User: The target is ribosomal protein bL17 from Blochmanniella floridana: MKHQKRVLKFNRSGSHRDAMVKNMMIALILNHIIKTTLSKAKILRQFIEPVITRAKINTIANRRLIFAKIRNTDSVIKLFTQIGPHFYDRPGGYTRILKCGFRKGDNAPMAYIELVDRSKLVIKS

The starting binder is a nanobody: QLQLVESGGGLVQAGGSMRLSCAASRNITDYLMGWHRQAPGKQRELVAKNYGEYTGYADSVKGRFTISRDNTKNTVYLQMNSLKVEDTAVYYCAADRFFEPGEYWGQGTQVTVSS

Here is the predicted structure of the unmutated complex.
């Protein structure tokens, strides 16, 4: 019971968290700003910033490595061809979190998370 | 082995419009397609790229040029509006499979913008 509980809890939690983070990364890459809970925004920042750092090194190996994490071709192409170059000279801190009140119903603290200097990025028309 | 053939170049007056076409010898759905240009005495530069819904443009052509594609015709387009003399160059179509080695280029088409 102890081993099965730990394994099941870890595997289920990890898989659901991985899917949530992947979907938020796709949304942030494509839209440059998203609204979510504050706790989810902080989690997203920890995952997206290393991804952007690697996207500054535009090799086939890195394209494949990041594709394994994101599994969305449009996002990975935008990441390597636009977002990575945009942040080339910035050593880190590619995102900003802006608190924006509380969600009705459960009173969850809400935030925007955005790419820094996003006005210089091209949004798909 | 992918072959690319550009067409639609020629002479145009400043302020005018022109559409370039790039015909591919096979399906281009999985390719990052692009237009590059090389003016006399200058290095080749990116103009526009497209994959799926993603597009990207050089700052010098944003708002004036539009890349599009028709995967059913294996063709990529570059609509060029409000042309300037500095847009004069040989324009090249390029294809990149992105996750695999290999890059393909057309032979180019001349665009000349007269004042």
């Amino acid at each position: 019971m102890k081993h099965q509980k730990r394994v099941l809890k870890f595997n289920r939690s990890g898989s659901h968290r991985d899917a949530m983070v992947k979907n938020m990364m796709i949304a942030l890459i494509l839209n440059h700003i998203i609204k979510t809970t504050l706790s989810k925004a902080k989690i997203l920042r920890q995952f997206i910033e290393p991804v952007i750092t690697r996207a500054k090194i535009n090799t086939i190996a890195n394209r494949r490595l990041i594709f394994a994490k994101i599994r969305n071709t449009d996002s990975v192409i935008k990441l390597f061809t636009q977002i990575g170059p945009h942040f080339y000279d910035r050593p880190g801190g590619y995102t900003r979190i802006l608190k924006c009140g509380f969600r009705k119903g459960d009173n969850a603290p809400m935030a925007y998370i955005e790419l820094v200097d996003r006005s210089k990025l091209v949004i798909k028309s | 082995q992918l072959q690319l053939v550009e067409s639609g170049g020629g002479l145009v007056q400043a302020g005018g419009s022109m559409r370039l076409s790039c015909a591919a010898s096979r399906n281009i759905t999985d390719y990052l397609m692009g237009w590059h240009r090389q003016a006399p005495g200058k290095q080749r530069e990116l103009v526009a790229k497209n994959y799926g819904e993603y597009t990207g443009y050089a700052d010098s052509v944003k708002g004036r040029f539009t890349i599009s594609r028709d995967n059913t015709k294996n063709t990529v387009y570059l609509q060029m509006n409000s042309l300037k003399v500095e847009d004069t160059a040989v324009y090249y179509c390029a294809a990149d499979r992105f996750f695999e080695p290999g890059e393909y280029w057309g032979q180019g088409t001349q665009v000349t913008v007269s004042s």

Which site are we considering?

Model: A helical surface of the target, mainly between I60 and Q82, and its tail from S119 to S125. Numbering is sequential along each chain, with no antibody scheme. All structures and binding effects here are computed, not measured.

User: Does the binder's Y51→K mutant lose affinity?

Model: Yes, it loses predicted affinity. This CDR2 swap trades an aromatic ring for a flexible, charged chain. Neither version has a reliable placement on the target, so contacts cannot explain the loss.

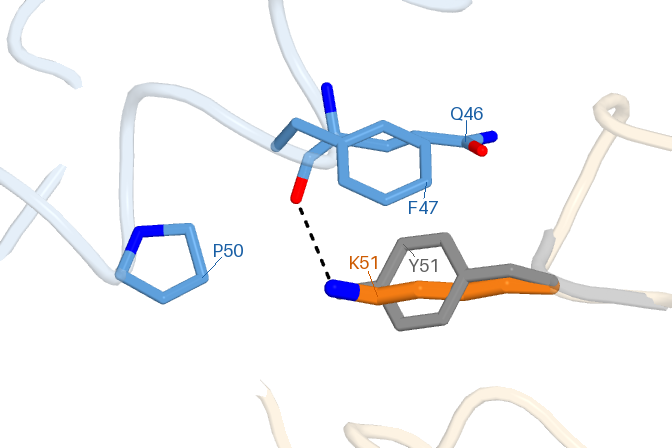
Y51→K near target Q46, F47 and P50, with the old binder overlaid on the new pose (old side chain gray, new orange, target blue). Here and below, any dashes link polar atoms that lie close in one sampled model; the text counts only contacts that most of the models share.

User: Does Y51→N weaken or strengthen the association?

Model: It is predicted to weaken it. The placement remains uncertain, but two unfavorable polar replacements suggest that the ring is useful. The start remains the working design.

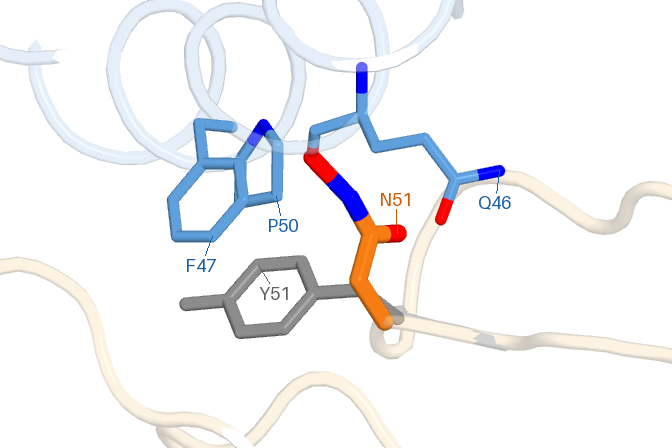
Y51→N near target Q46, F47 and P50, with the old binder overlaid on the new pose.

User: How does binding shift, if at all, with L32→R?

Model: Predicted binding shifts downward, so leucine stays. This CDR1 position may prefer a hydrophobic side chain, though there is no dependable pose to show why.

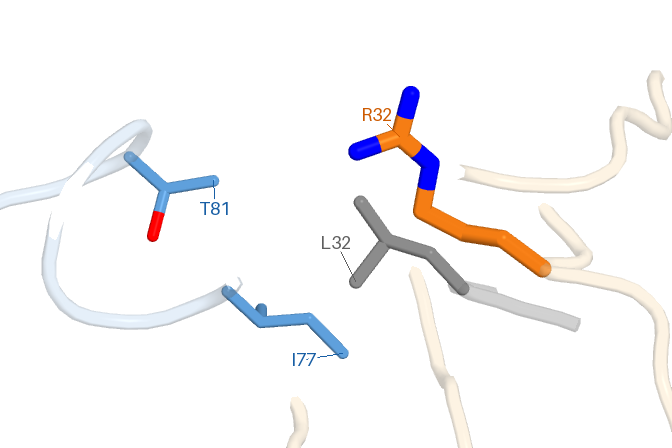
L32→R beside target I77 and T81.

User: Does Y54→V improve binding?

Model: Yes, greatly, in the prediction. The binder now settles into a defined pose, with V54 in CDR2 against target D74 and K78. Compact valine probably fits along the helix where tyrosine is too bulky. This becomes the working design.

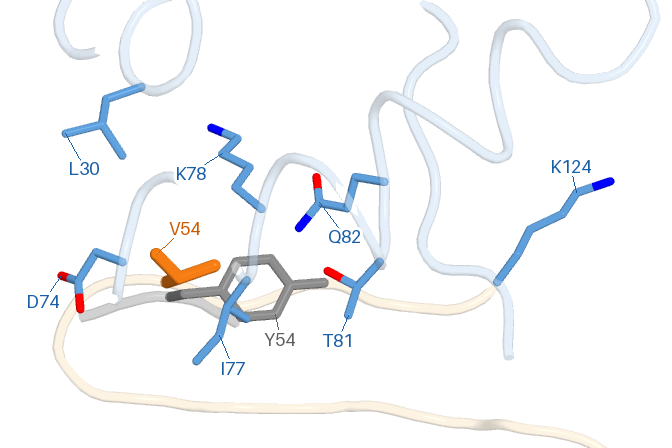
Y54→V among target D74, I77, K78 and T81.

User: Is binding diminished with V54→F?

Model: Yes, predicted binding is sharply diminished. Valine's fit against target D74 and K78 gives way to an uncertain placement. Phenylalanine lacks tyrosine's hydroxyl, so the ring itself seems to be the trouble. Valine stays.

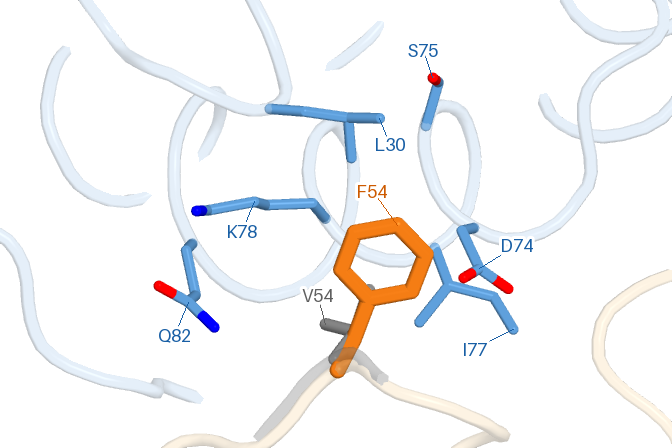
V54→F overlaid on the earlier pose, near target D74, I77 and K78.

User: What would you expect from D96→Y?

Model: Expect much weaker binding. D96 in CDR3 forms a salt bridge with target R63, whereas neutral tyrosine finds no lasting partner. Binder K49 gains contact with target T81, but binder L32 leaves target I77, and binder Y57 loses its backbone hydrogen bond to target I123. The cost may therefore extend beyond the charge pair. The swap is dropped.

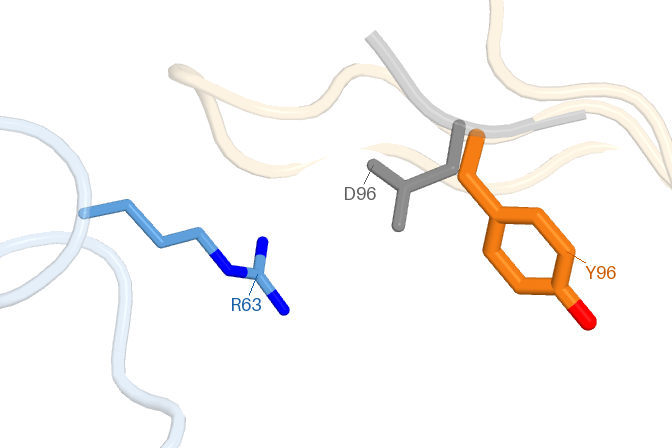
D96→Y beside target R63.

User: Does the K49→H mutant lose affinity?

Model: No, it gains predicted affinity. Lysine at this CDR2 position rests against target I123; histidine keeps that contact, adds T81 and hydrogen-bonds to Q82. The backbone of binder E53 also bonds to target D74. The compact polar ring apparently fits well enough to outweigh losing the bridge from binder D96 to target R63. H49 joins the working design.

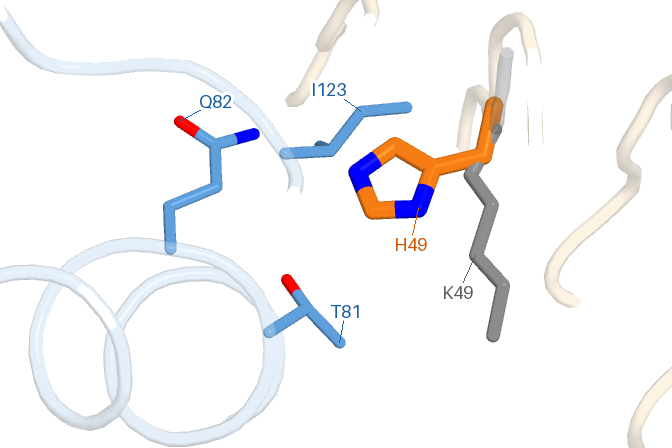
K49→H with target T81, Q82 and I123.

User: Does D96→E weaken or strengthen the association?

Model: It strengthens the modelled association. Aspartate now only grazes target R63, while glutamate restores the salt bridge, probably because its extra methylene carries the charge farther. Binder F99 also gains contact with target T73, although binder H49 loses its bond to target Q82. E96 is carried forward.

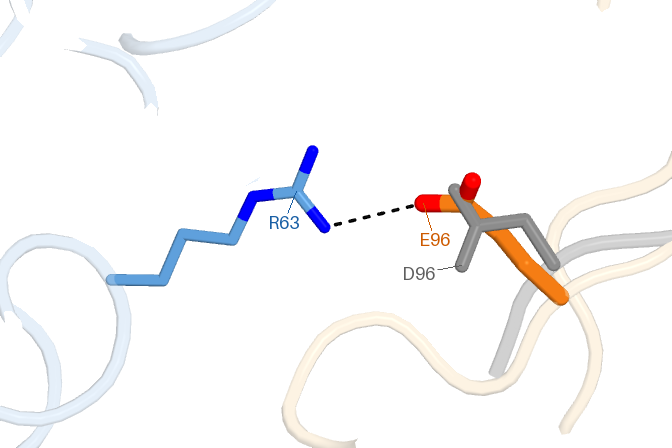
D96→E beside target R63.

User: How does binding shift with E53→K?

Model: Predicted binding hardly shifts. Both residues hydrogen-bond to target D74 through their backbone, which may explain why reversing the charge matters so little. E53 stays.

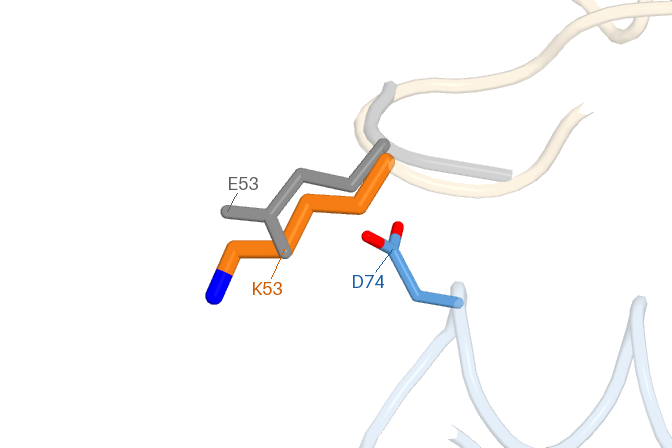
E53→K beside target D74.

User: Does G52→A improve binding?

Model: No, it makes predicted binding far worse. Glycine just brushes target D74; alanine holds no stable contact, and the binder moves. Binder H49 and V54 gain contacts around target T81, but binder L32 leaves target I77, and binder L46 and H49 leave target I123. CDR2 may need glycine's small size or backbone freedom, and G52 is retained.

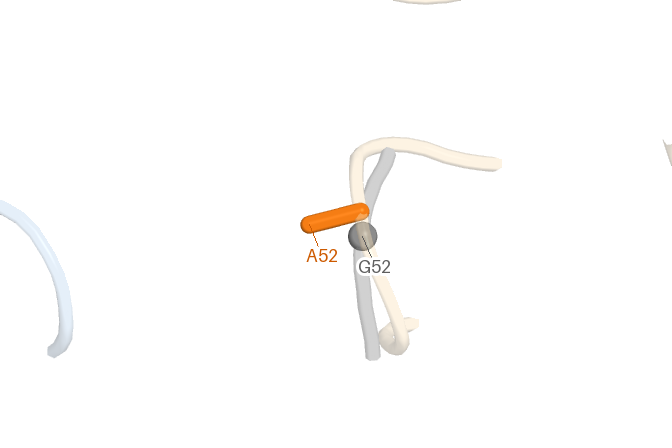
G52→A, with the old binder overlaid on the new pose.

User: Is binding diminished with E53→R?

Model: No, it is predicted to be about the same. Arginine keeps the backbone bond to target D74 and adds a salt bridge to it, while binder H49 regains its bond to target Q82. The cost of shedding water may offset these additions. The working design keeps E53.

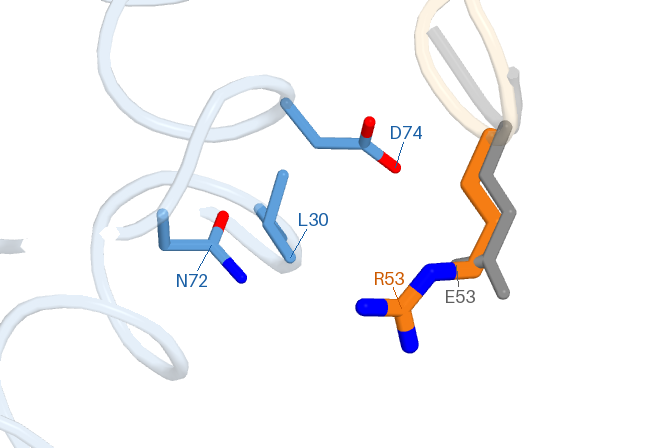
E53→R with target L30, N72 and D74.

User: What would you expect from V54→F now that H49 and E96 are present?

Model: Expect much weaker binding again. Phenylalanine touches target I77 as well as D74 and K78, but the pose changes. Binder H49 gains a bond to the backbone of target T81, while binder L32 loses target I77, and binder L46 and H49 lose target I123. The ring seems to make room for itself at the expense of packing elsewhere, so V54 stays.

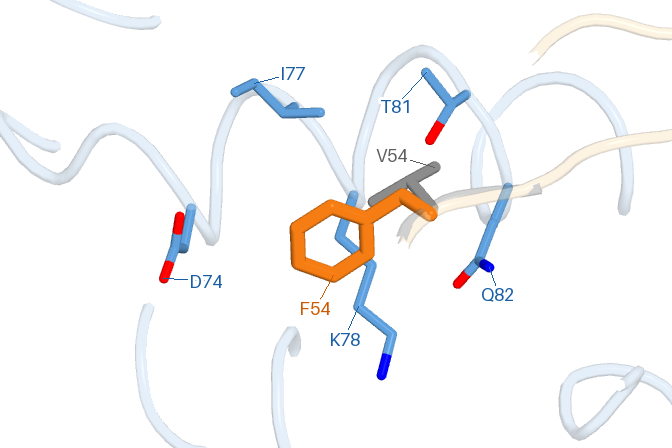
V54→F near target D74, I77 and K78, with the old binder overlaid on the new pose.

User: Does the F99→G mutant lose affinity?

Model: Yes, the computed loss is large. F99 in CDR3 nestles among target R63, R64, F67, T73 and V76, and its backbone bonds to R64. With glycine, no reliable pose remains, suggesting that the ring is an anchor. F99 is kept.

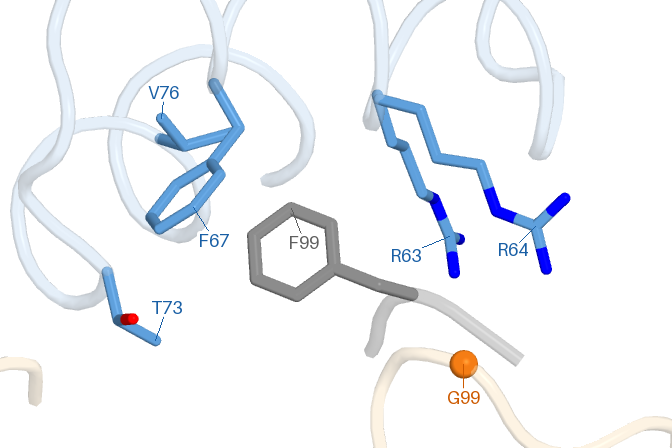
F99→G overlaid on the earlier pose, with target R63, R64, F67, T73 and V76.

User: Does L32→N weaken or strengthen the association?

Model: It weakens it, by prediction. Leucine lies against target I77, whereas asparagine has no consistent partner, plausibly because its amide suits that hydrophobic surface poorly. Binder V54 picks up target I77 and binder H49 bonds to target T81, without making up the difference. L32 stays.

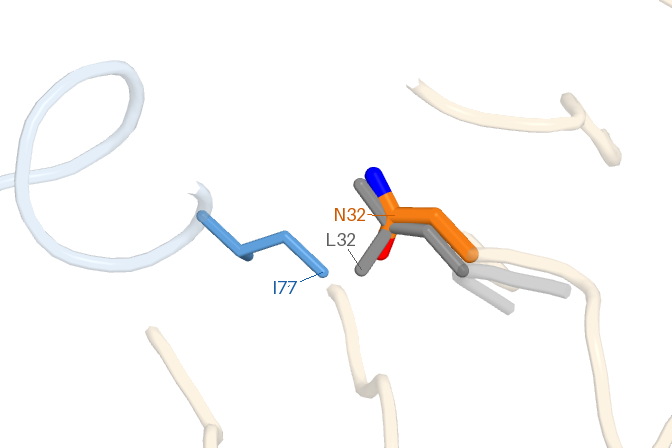
L32→N beside target I77.

User: How does binding shift with Y51→T?

Model: Predicted binding shifts steeply downward. Tyrosine spans target T73, D74 and I77; with threonine, the binder cannot be placed reliably. Like lysine and asparagine, threonine probably cannot replace the ring's broad packing surface. Y51 is retained.

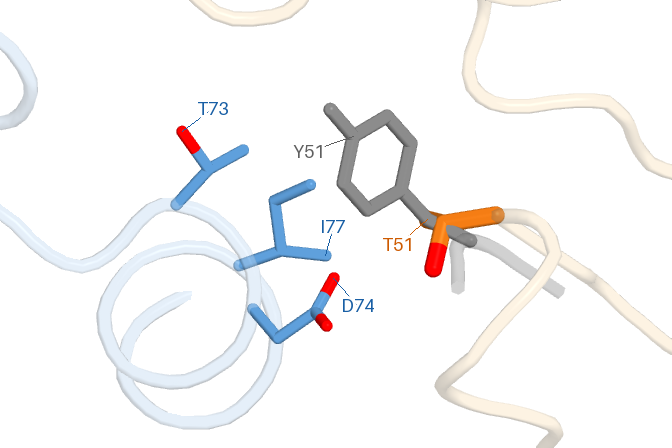
Y51→T with target T73, D74 and I77.

User: Does G56→I improve binding?

Model: No, it makes modelled binding worse. Glycine in CDR2 only skims target Q82 and I123. Isoleucine presses against Q82, but binder L32 loses target I77, and binder L46 and H49 lose target I123. The added bulk may prevent a close approach, so glycine stays.

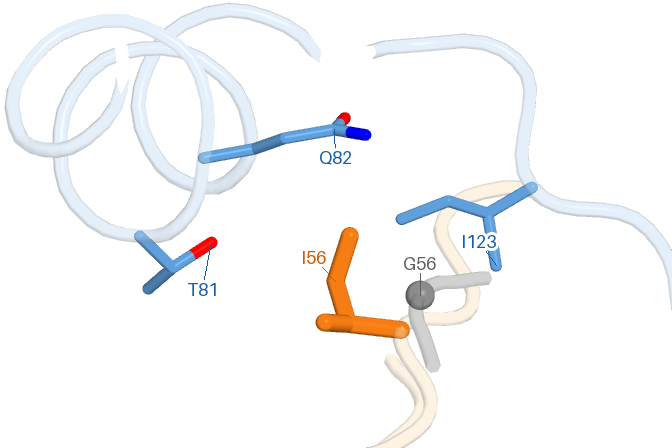
G56→I with target T81, Q82 and I123.

User: Which design ranks highest overall?

Model: The one carrying Y54→V, K49→H and D96→E. It has a confidently modelled interface and is predicted to bind far better than the start.

Its sequence is: QLQLVESGGGLVQAGGSMRLSCAASRNITDYLMGWHRQAPGKQRELVAHNYGEVTGYADSVKGRFTISRDNTKNTVYLQMNSLKVEDTAVYYCAAERFFEPGEYWGQGTQVTVSS

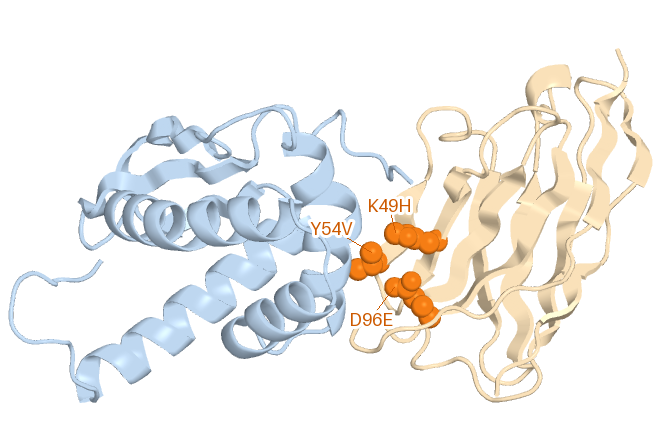
The final complex, with the target pale blue, the binder pale orange and the changed side chains H49, V54 and E96 as orange spheres.

User: What does this target want from a binder?

Model: The predictions favor aromatic rings at binder positions 51 and 99 against the target's helices, hydrophobic L32 on target I77, and compact V54 beside target D74 and K78. They prefer histidine at 49, between target T81 and I123, and glutamate at 96, long enough to reach target R63. Binder position 53 bonds through its backbone and tolerates either charge.

Other modelled contacts are untested by swaps. Binder F98 covers target R63, V76, I77, F80 and T81, the backbone of binder T55 bonds to target Q82, and binder L46, Y57, D59 and K62 hold the target's tail.

The predictions disfavor rings at binder positions 54 and 96, polar replacements at 32 and 51, removing the ring at 99, and enlarging G52 or G56. Added bulk that makes a local contact tends to be a poor trade when it costs the packing on target I77 and I123.